Shaping a minibinder against integration host factor subunit alpha

The starting design is an 87-residue minibinder that lays two helices against integration host factor subunit alpha, a DNA-bending protein subunit from Alphaproteobacteria.

Target: MNDTKSNLTRVEIADTIYKELGITRSESVIFVDQIVDQIINSLVTKKLIKISSFGTLKIRFKKARIGRNPKTNEEFQISPRNVISFLPSKLLKDKINT

Starting design: DDDEEEAKEEIKENKKQVKKKIEEYFGEALSKISKKIKEVEESDDDEDDEKKRKKIEKLKKLSLLIILPYQILLAALDEIFDLMLNQ

Predicted complex (target, then binder):
Amino acid sequence: MNDTKSNLTRVEIADTIYKELGITRSESVIFVDQIVDQIINSLVTKKLIKISSFGTLKIRFKKARIGRNPKTNEEFQISPRNVISFLPSKLLKDKINT
Amino acid sequence: DDDEEEAKEEIKENKKQVKKKIEEYFGEALSKISKKIKEVEESDDDEDDEKKRKKIEKLKKLSLLIILPYQILLAALDEIFDLMLNQ
């Protein structure tokens, strides 16, 4: 049970896997690195990652738009940017209830 | 400038909203497992203590299977949001 932090580093997650599942520390580090890198790479290249039974992360592109400086009333273009959303899966809740 | 400042604030708000949604979702799932553990502990049938202990152990392992993907997801999100803030 890991309730002392909301965010763990890759090493801390690997230590949890070692302690709770008995996978060696070196294998646990490799697993965590591979999974985290895969999530990041999928988001960067495919703009989404579906994590079966848990949910989907998506990157959505926000197009350029016009903003205004409230002090000067001067208009300027707001740069396009990416936004992340999380779409939870119902499957996890259903699995627990059965 | 104003554009860059607004963009960074939107990214920070996006990070907070995504993390909150994930936290609520996984917290709900973990709460349901905790409730099931309590129901097994309070079971009044003639199940022996060994069977109850194994059921509780399985439920605790299920909690771990939820906590680990949750922590991995948060670690990946911290890293991708850091990339977005450094653009």

The binder's first helix runs along the target's Ile84, Phe86 and Pro88 toward Leu92 and Ile96. Its second covers the target's Ile13, Ile17, Ile39 and Ile40, and both meet target Phe54. Salt bridges add to this mostly hydrophobic interface.

All structures and binding changes here come from a computer model, with nothing measured at the bench. Each trial makes substitutions in the binder and is compared with the current lead, initially the starting design.

1. What happens with tyrosine in place of both Val18 and Leu68? Result: the pair is expected to reduce affinity sharply. Val18 rests on target Ile84, and Leu68 on target Thr16 and Ile17. The variant has no reliable pose; aromatic rings may be too bulky for one or both sites.

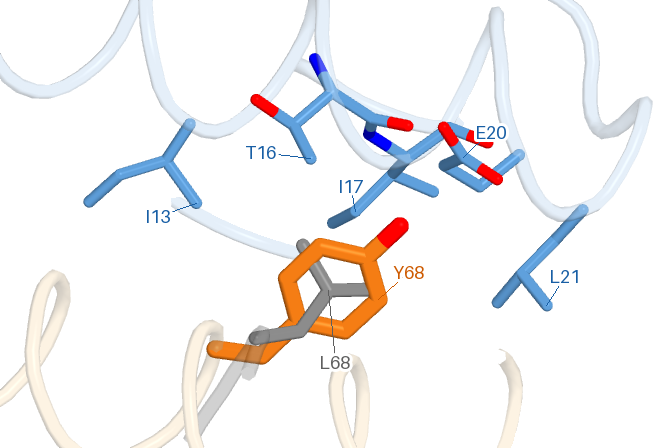
Tyrosine for Leu68 near target Thr16 and Ile17, with the old side chain gray, the new one orange and target residues blue. Throughout, dashed lines are the polar contacts of just the one model drawn; the description keeps to bonds found in a majority of the models.

2. How does the binder fare with glutamate in place of Asp3 and leucine in place of Ala7? Result: predicted affinity is about unchanged. Loop residue 3 trades contact with target Phe76 for a hydrogen bond to target Ser79, and Leu7 settles against target Arg81, which alanine only grazes. These peripheral contacts seem to matter little.

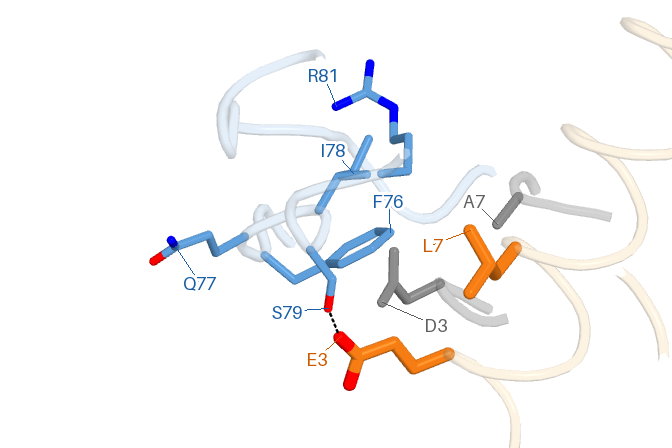
Glutamate for Asp3 and leucine for Ala7 near target Phe76, Ser79 and Arg81.

3. What about alanine in place of Pro69 and phenylalanine in place of Glu79? Result: this design is less likely to bind, by the model. Pro69 touches target Phe54, while Glu79 lies against target Ile40 and forms a salt bridge with target Arg10. The new pose is uncertain, but phenylalanine cannot supply that charge, and alanine offers less packing surface.

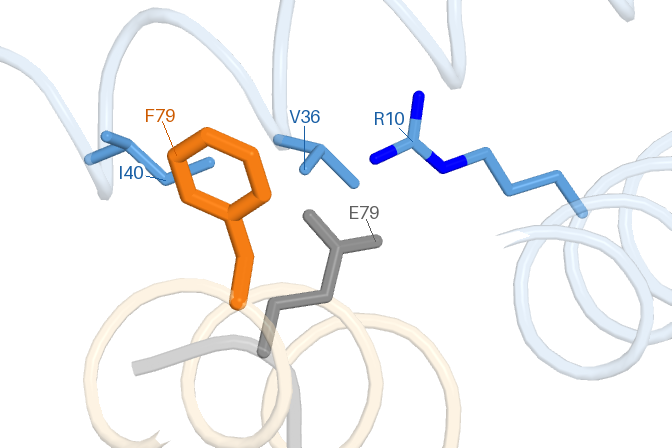
Phenylalanine for Glu79 near target Arg10 and Ile40.

4. What follows from glutamate in place of Gln71 and lysine in place of Ala76? Result: the changes are expected to reduce affinity greatly. The original residues sit against target Ile13 and Ile39, respectively. No dependable pose emerges, plausibly because charges are costly to bury against hydrocarbon and lysine needs far more room than alanine.

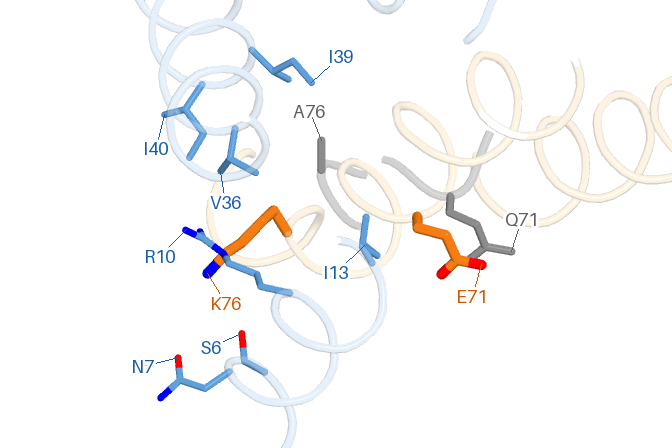
Glutamate for Gln71 and lysine for Ala76 near target Ile13 and Ile39.

5. What comes of methionine in place of Lys21 and leucine in place of Tyr25? Result: the design is about as likely to bind, by the model. Lys21's hydrogen bond to the target's Phe86 backbone gives way to packing on that residue. Leu25 lacks tyrosine's bonds to the backbone of target Phe54 and Ser89, but touches target Phe86, Pro88, Leu92 and Ile96. Hydrophobic contact may compensate, along with new packing by binder residues 6, 7 and 11.

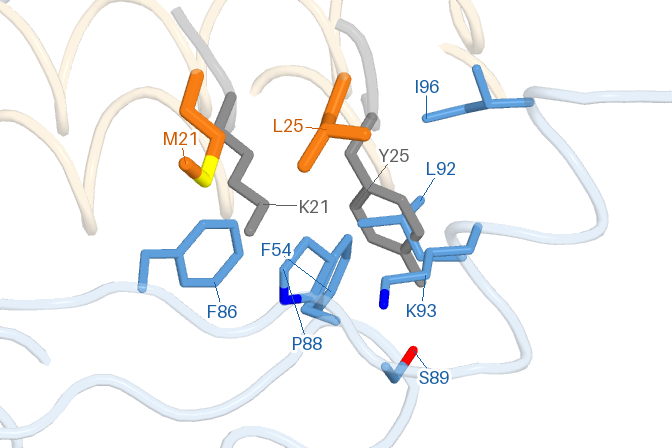
Leucine for Tyr25 and methionine for Lys21 near target Phe86, Pro88 and Leu92.

6. What is the effect of leucine in place of Ala7 and tyrosine in place of Leu65? Result: expected affinity holds steady. Leu7 again meets target Arg81, while residue 65 only brushes target Phe54 before and after, so the ring apparently adds little.

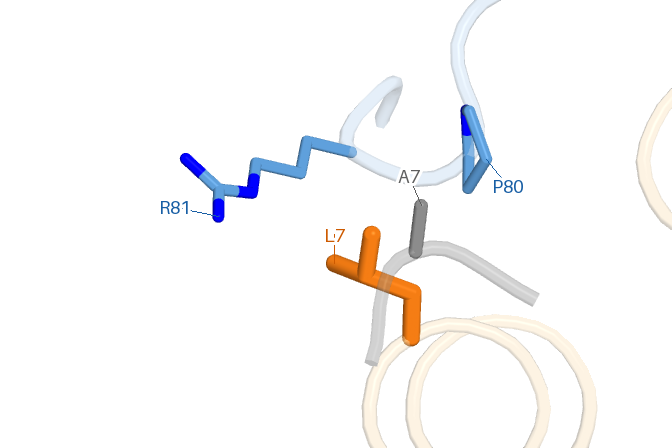
Leucine for Ala7 near target Pro80 and Arg81.

7. How do glycine in place of Ala7 and lysine in place of Tyr25 perform? Result: they are expected to reduce affinity. Ala7 hardly contacts the target, whereas Tyr25 nestles among target Phe54, Phe86, Pro88 and Leu92. With no trustworthy pose, possible causes include a charge in that hydrophobic patch and glycine loosening the helix.

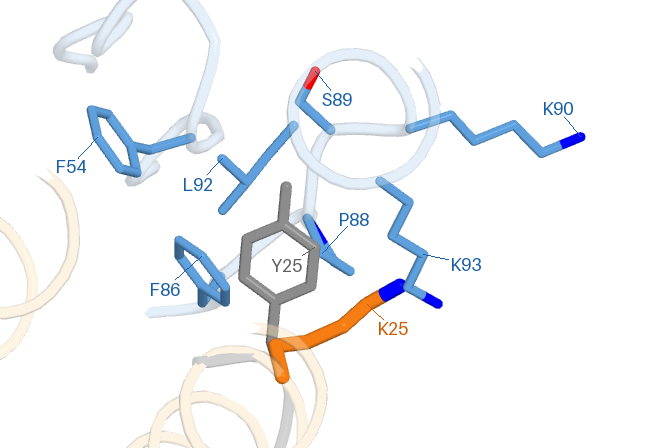
Lysine for Tyr25, overlaid on the earlier pose, near target Phe54, Phe86 and Leu92.

8. What if the binder has leucine in place of Ile66 and alanine in place of Glu79? Result: by the model, it is less likely to bind. Ile66 contacts target Leu92, and leucine would present a different shape there. The pose is unresolved, but alanine cannot keep the salt bridge to target Arg10, a loss shared with trial 3.

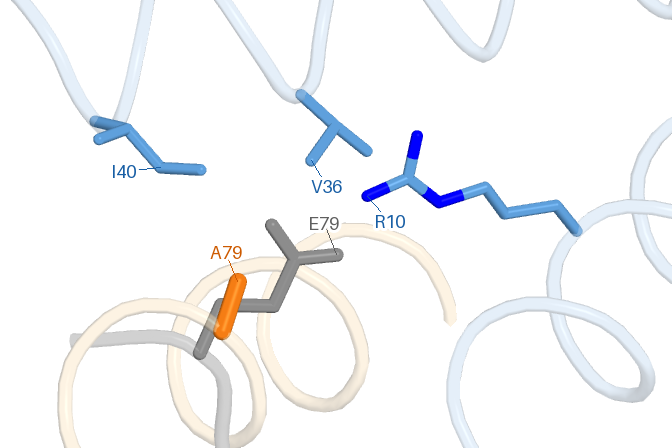
Alanine for Glu79 near target Arg10 and Ile40.

9. What happens with leucine in place of Ala7 and arginine in place of Lys36? Result: the model sees no real change in affinity. Leu7, like alanine, only skims target Arg81 here. Arg36 gives up lysine's packing and backbone hydrogen bond at target Ile96, while binder Lys32 gains a bond to target Asn97. This edge seems adaptable.

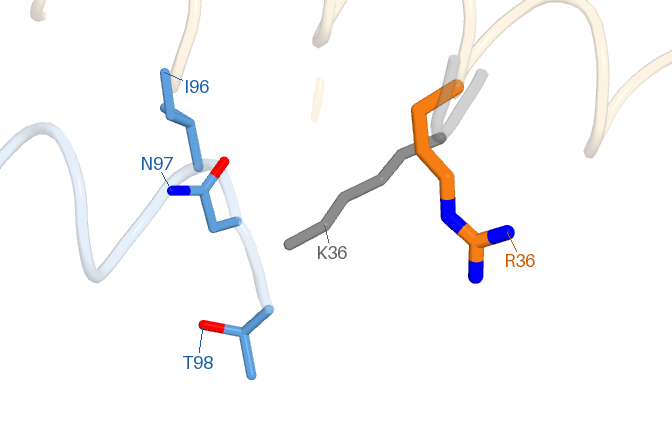
Arginine for Lys36 near target Ile96 and Asn97.

10. What about isoleucine in place of Asn14 and serine in place of Ile67? Result: the variant is far less likely to bind, by the model, and cannot be placed reliably. Asn14 hydrogen-bonds to the backbone of target Ile84, which an isoleucine side chain cannot do. Ile67 has no lasting target contact, though serine could weaken the binder's own helix.

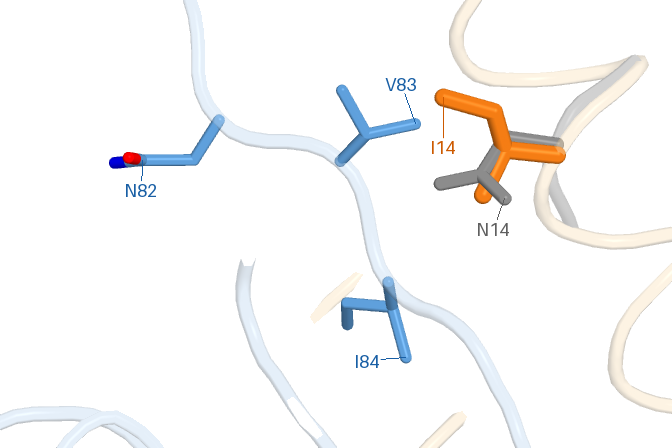
Isoleucine for Asn14, overlaid on the earlier pose, near target Val83 and Ile84.

11. What comes of leucine in place of Glu10 and aspartate in place of Glu28? Result: the pair is expected to enhance affinity, and this becomes the current lead. Glu10's salt bridges with target Arg65 and Arg81 give way to leucine packing on target Ile78 and Arg81. The shorter Asp28 loses the bridge to target Lys93. Nonpolar contact may be worth more here than exposed charge pairs, though neither substitution is tested alone.

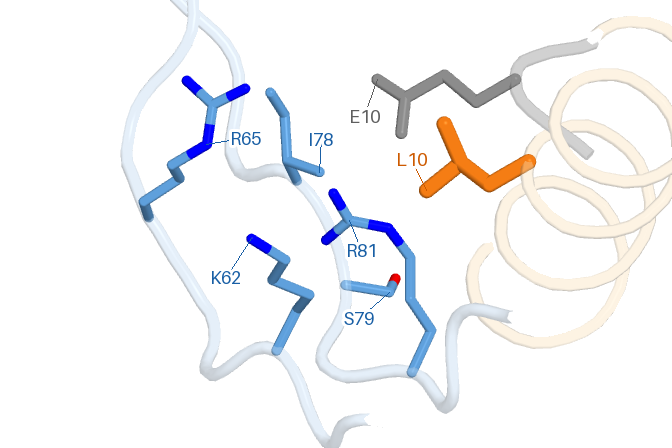
Leucine for Glu10 near target Arg65, Ile78 and Arg81.

12. How does the binder fare with aspartate in place of Glu6 and phenylalanine in place of Tyr25? Result: together they are expected to reduce affinity. Asp6 loses glutamate's faint contact with target residues 76 to 79. Phe25 stays on target Pro88 and Leu92 and meets target Lys93, but loses the hydrogen bonds and the packing on target Phe54 and Phe86. Binder Ile66 also leaves target Leu92. Either substitution could be responsible.

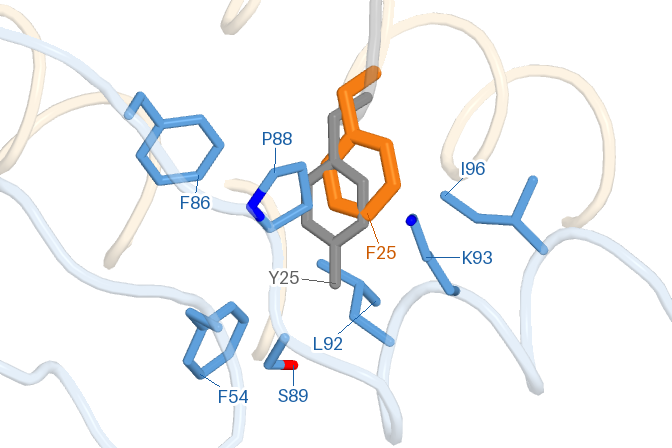
Phenylalanine for Tyr25 near target Phe54, Phe86, Pro88 and Leu92.

13. What follows from phenylalanine in place of Leu77 and asparagine in place of Leu83? Result: binding becomes much less likely, by the model. Leu77 fits against target Leu57 and Ile84, while Leu83 only grazes target Ile40. No convincing pose appears; the ring may crowd its site, or asparagine may destabilize the helix.

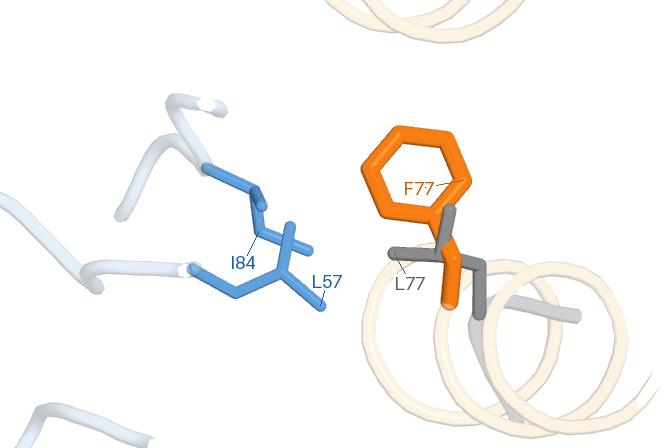
Phenylalanine for Leu77 near target Leu57 and Ile84.

14. What is the effect of lysine in place of Asn14 and glutamine in place of Ile80? Result: this combination is expected to reduce affinity severely. Both original residues contact target Ile84, and Asn14 also bonds to its backbone. Without a firm pose, the suspects are loss of that bond, as in trial 10, and a polar amide in a hydrophobic site.

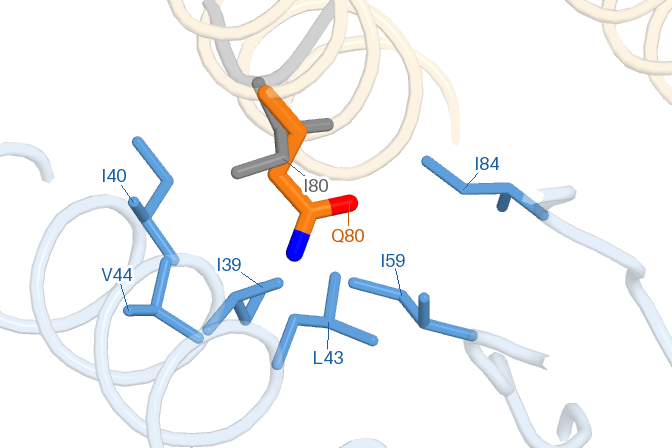
Glutamine for Ile80, overlaid on the earlier pose, near target Ile40, Leu43 and Ile84.

15. How do aspartate in place of Glu6 and glutamine in place of Glu79 perform? Result: the model rates the design less likely to bind. Gln79 keeps contact with target Ile40 and removes a like charge near target Asp37, but the salt bridge to target Arg10 becomes a hydrogen bond. Asp6 again loses contact, and binder Tyr25 drops its bond to target Phe54. The weaker pairing may matter, although Asp6 also features in trial 12's decline.

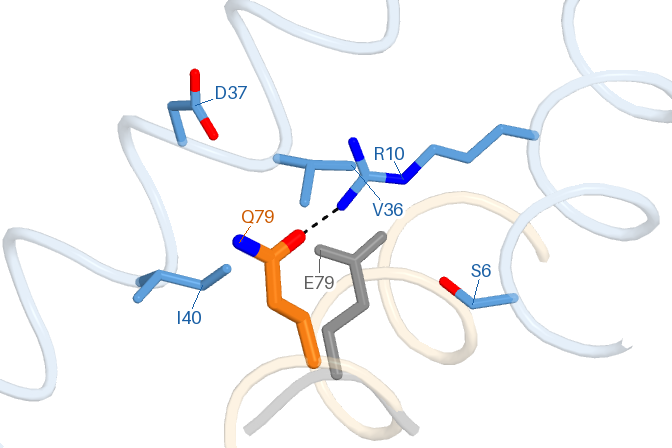
Glutamine for Glu79 near target Arg10, Asp37 and Ile40.

16. What if the binder has leucine in place of Ile22 and proline in place of Ala76? Result: the pair is expected to reduce affinity drastically, and the pose is uncertain. Ile22 rests on target Phe86 and Ala76 on target Ile39. Leucine is a mild change, so the likelier cause is proline, which lacks the backbone hydrogen needed within a helix.

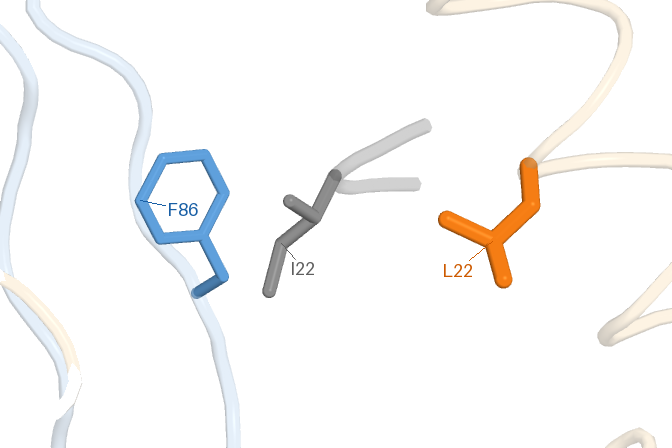
Leucine for Ile22, overlaid on the earlier pose, near target Phe86.

17. What happens with phenylalanine in place of Tyr25 and valine in place of Pro69? Result: these are expected to enhance affinity greatly, and the variant becomes the current lead. Phe25 lacks tyrosine's hydrogen bonds but retains packing on target Phe54, Phe86, Pro88 and Leu92. Val69 stays on target Phe54, now joined by binder Leu65. Binder Leu62 gains target Lys95 and Ile96, while binder Lys36 loses its hydrogen bond. Since Phe25 accompanies a decline in trial 12, valine may be the difference, perhaps by regularizing the helix, but Asp6 clouds that comparison.

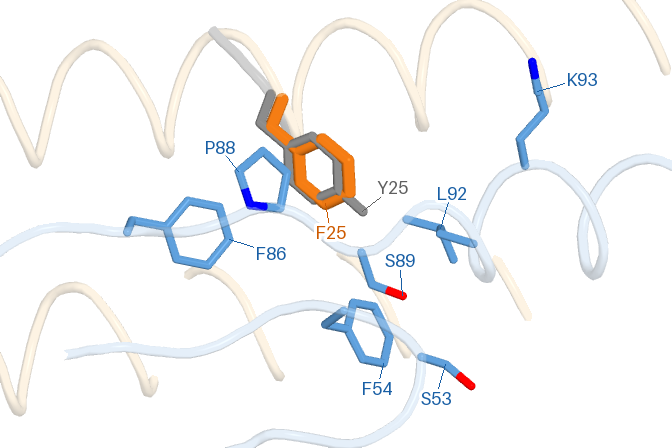
Phenylalanine for Tyr25 near target Phe54, Phe86, Pro88 and Leu92.

18. What about valine in place of Ile22 and arginine in place of Ile67? Result: predicted affinity stays level. Val22 still reaches target Phe86, and residue 67 makes no lasting target contact in either form. Binder Leu77 and Ile80 lose their contacts with target Ile84 and Ile40, respectively, at no apparent cost.

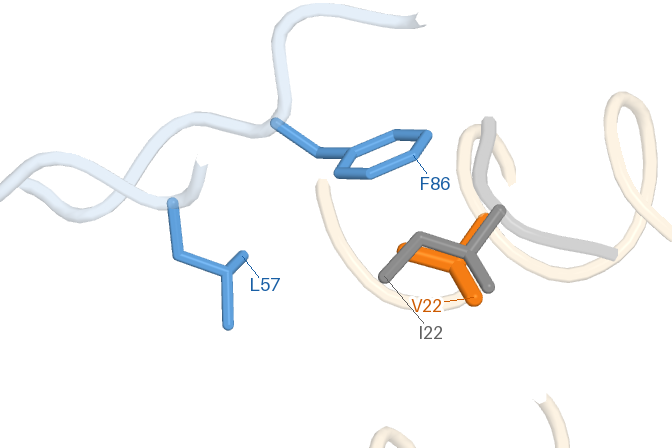
Valine for Ile22 near target Leu57 and Phe86.

19. What comes of valine in place of both Ile22 and Ile80? Result: by the model, binding is about equally likely. Val22 holds onto target Phe86, while Val80 keeps target Ile40 and exchanges target Leu43 for Ile84. Smaller branched hydrophobic residues appear sufficient at both sites.

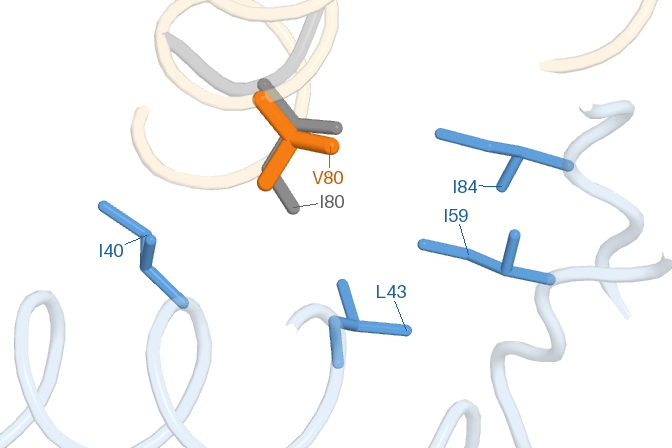
Valine for Ile80 near target Ile40, Leu43 and Ile84.

The best design is that of trial 17, carrying Leu10, Phe25, Asp28 and Val69. Its modelled interface is confident, and it is far more likely to bind than the start, by the model.

Final design: DDDEEEAKELIKENKKQVKKKIEEFFGDALSKISKKIKEVEESDDDEDDEKKRKKIEKLKKLSLLIILVYQILLAALDEIFDLMLNQ

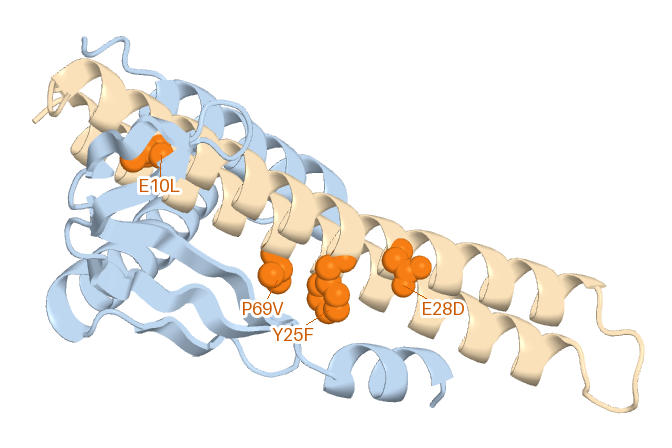
The final complex, with the target pale blue, the binder pale orange and side chains that differ from the start as orange spheres.

The predictions favor hydrophobic cover over the target's Phe54, Phe86, Pro88 and Leu92, supplied best here by binder Phe25 together with Val69. Aliphatic residues at binder positions 18, 22, 68, 77 and 80 extend that cover, with valine sufficient at 22 and 80, and a small alanine at 76 suits target Ile39. Leucine at 10, tested alongside Asp28, is favored beside target Arg81. The polar contacts that appear worth keeping are binder Asn14 to the target's Ile84 backbone and binder Glu79 to target Arg10.

Because every trial pairs substitutions, these preferences remain inferences. The predictions argue against charged or polar residues in the hydrophobic sites at binder positions 25, 76 and 80, aromatic bulk at 18, 68 and 77, aspartate at 6, and proline within the second helix.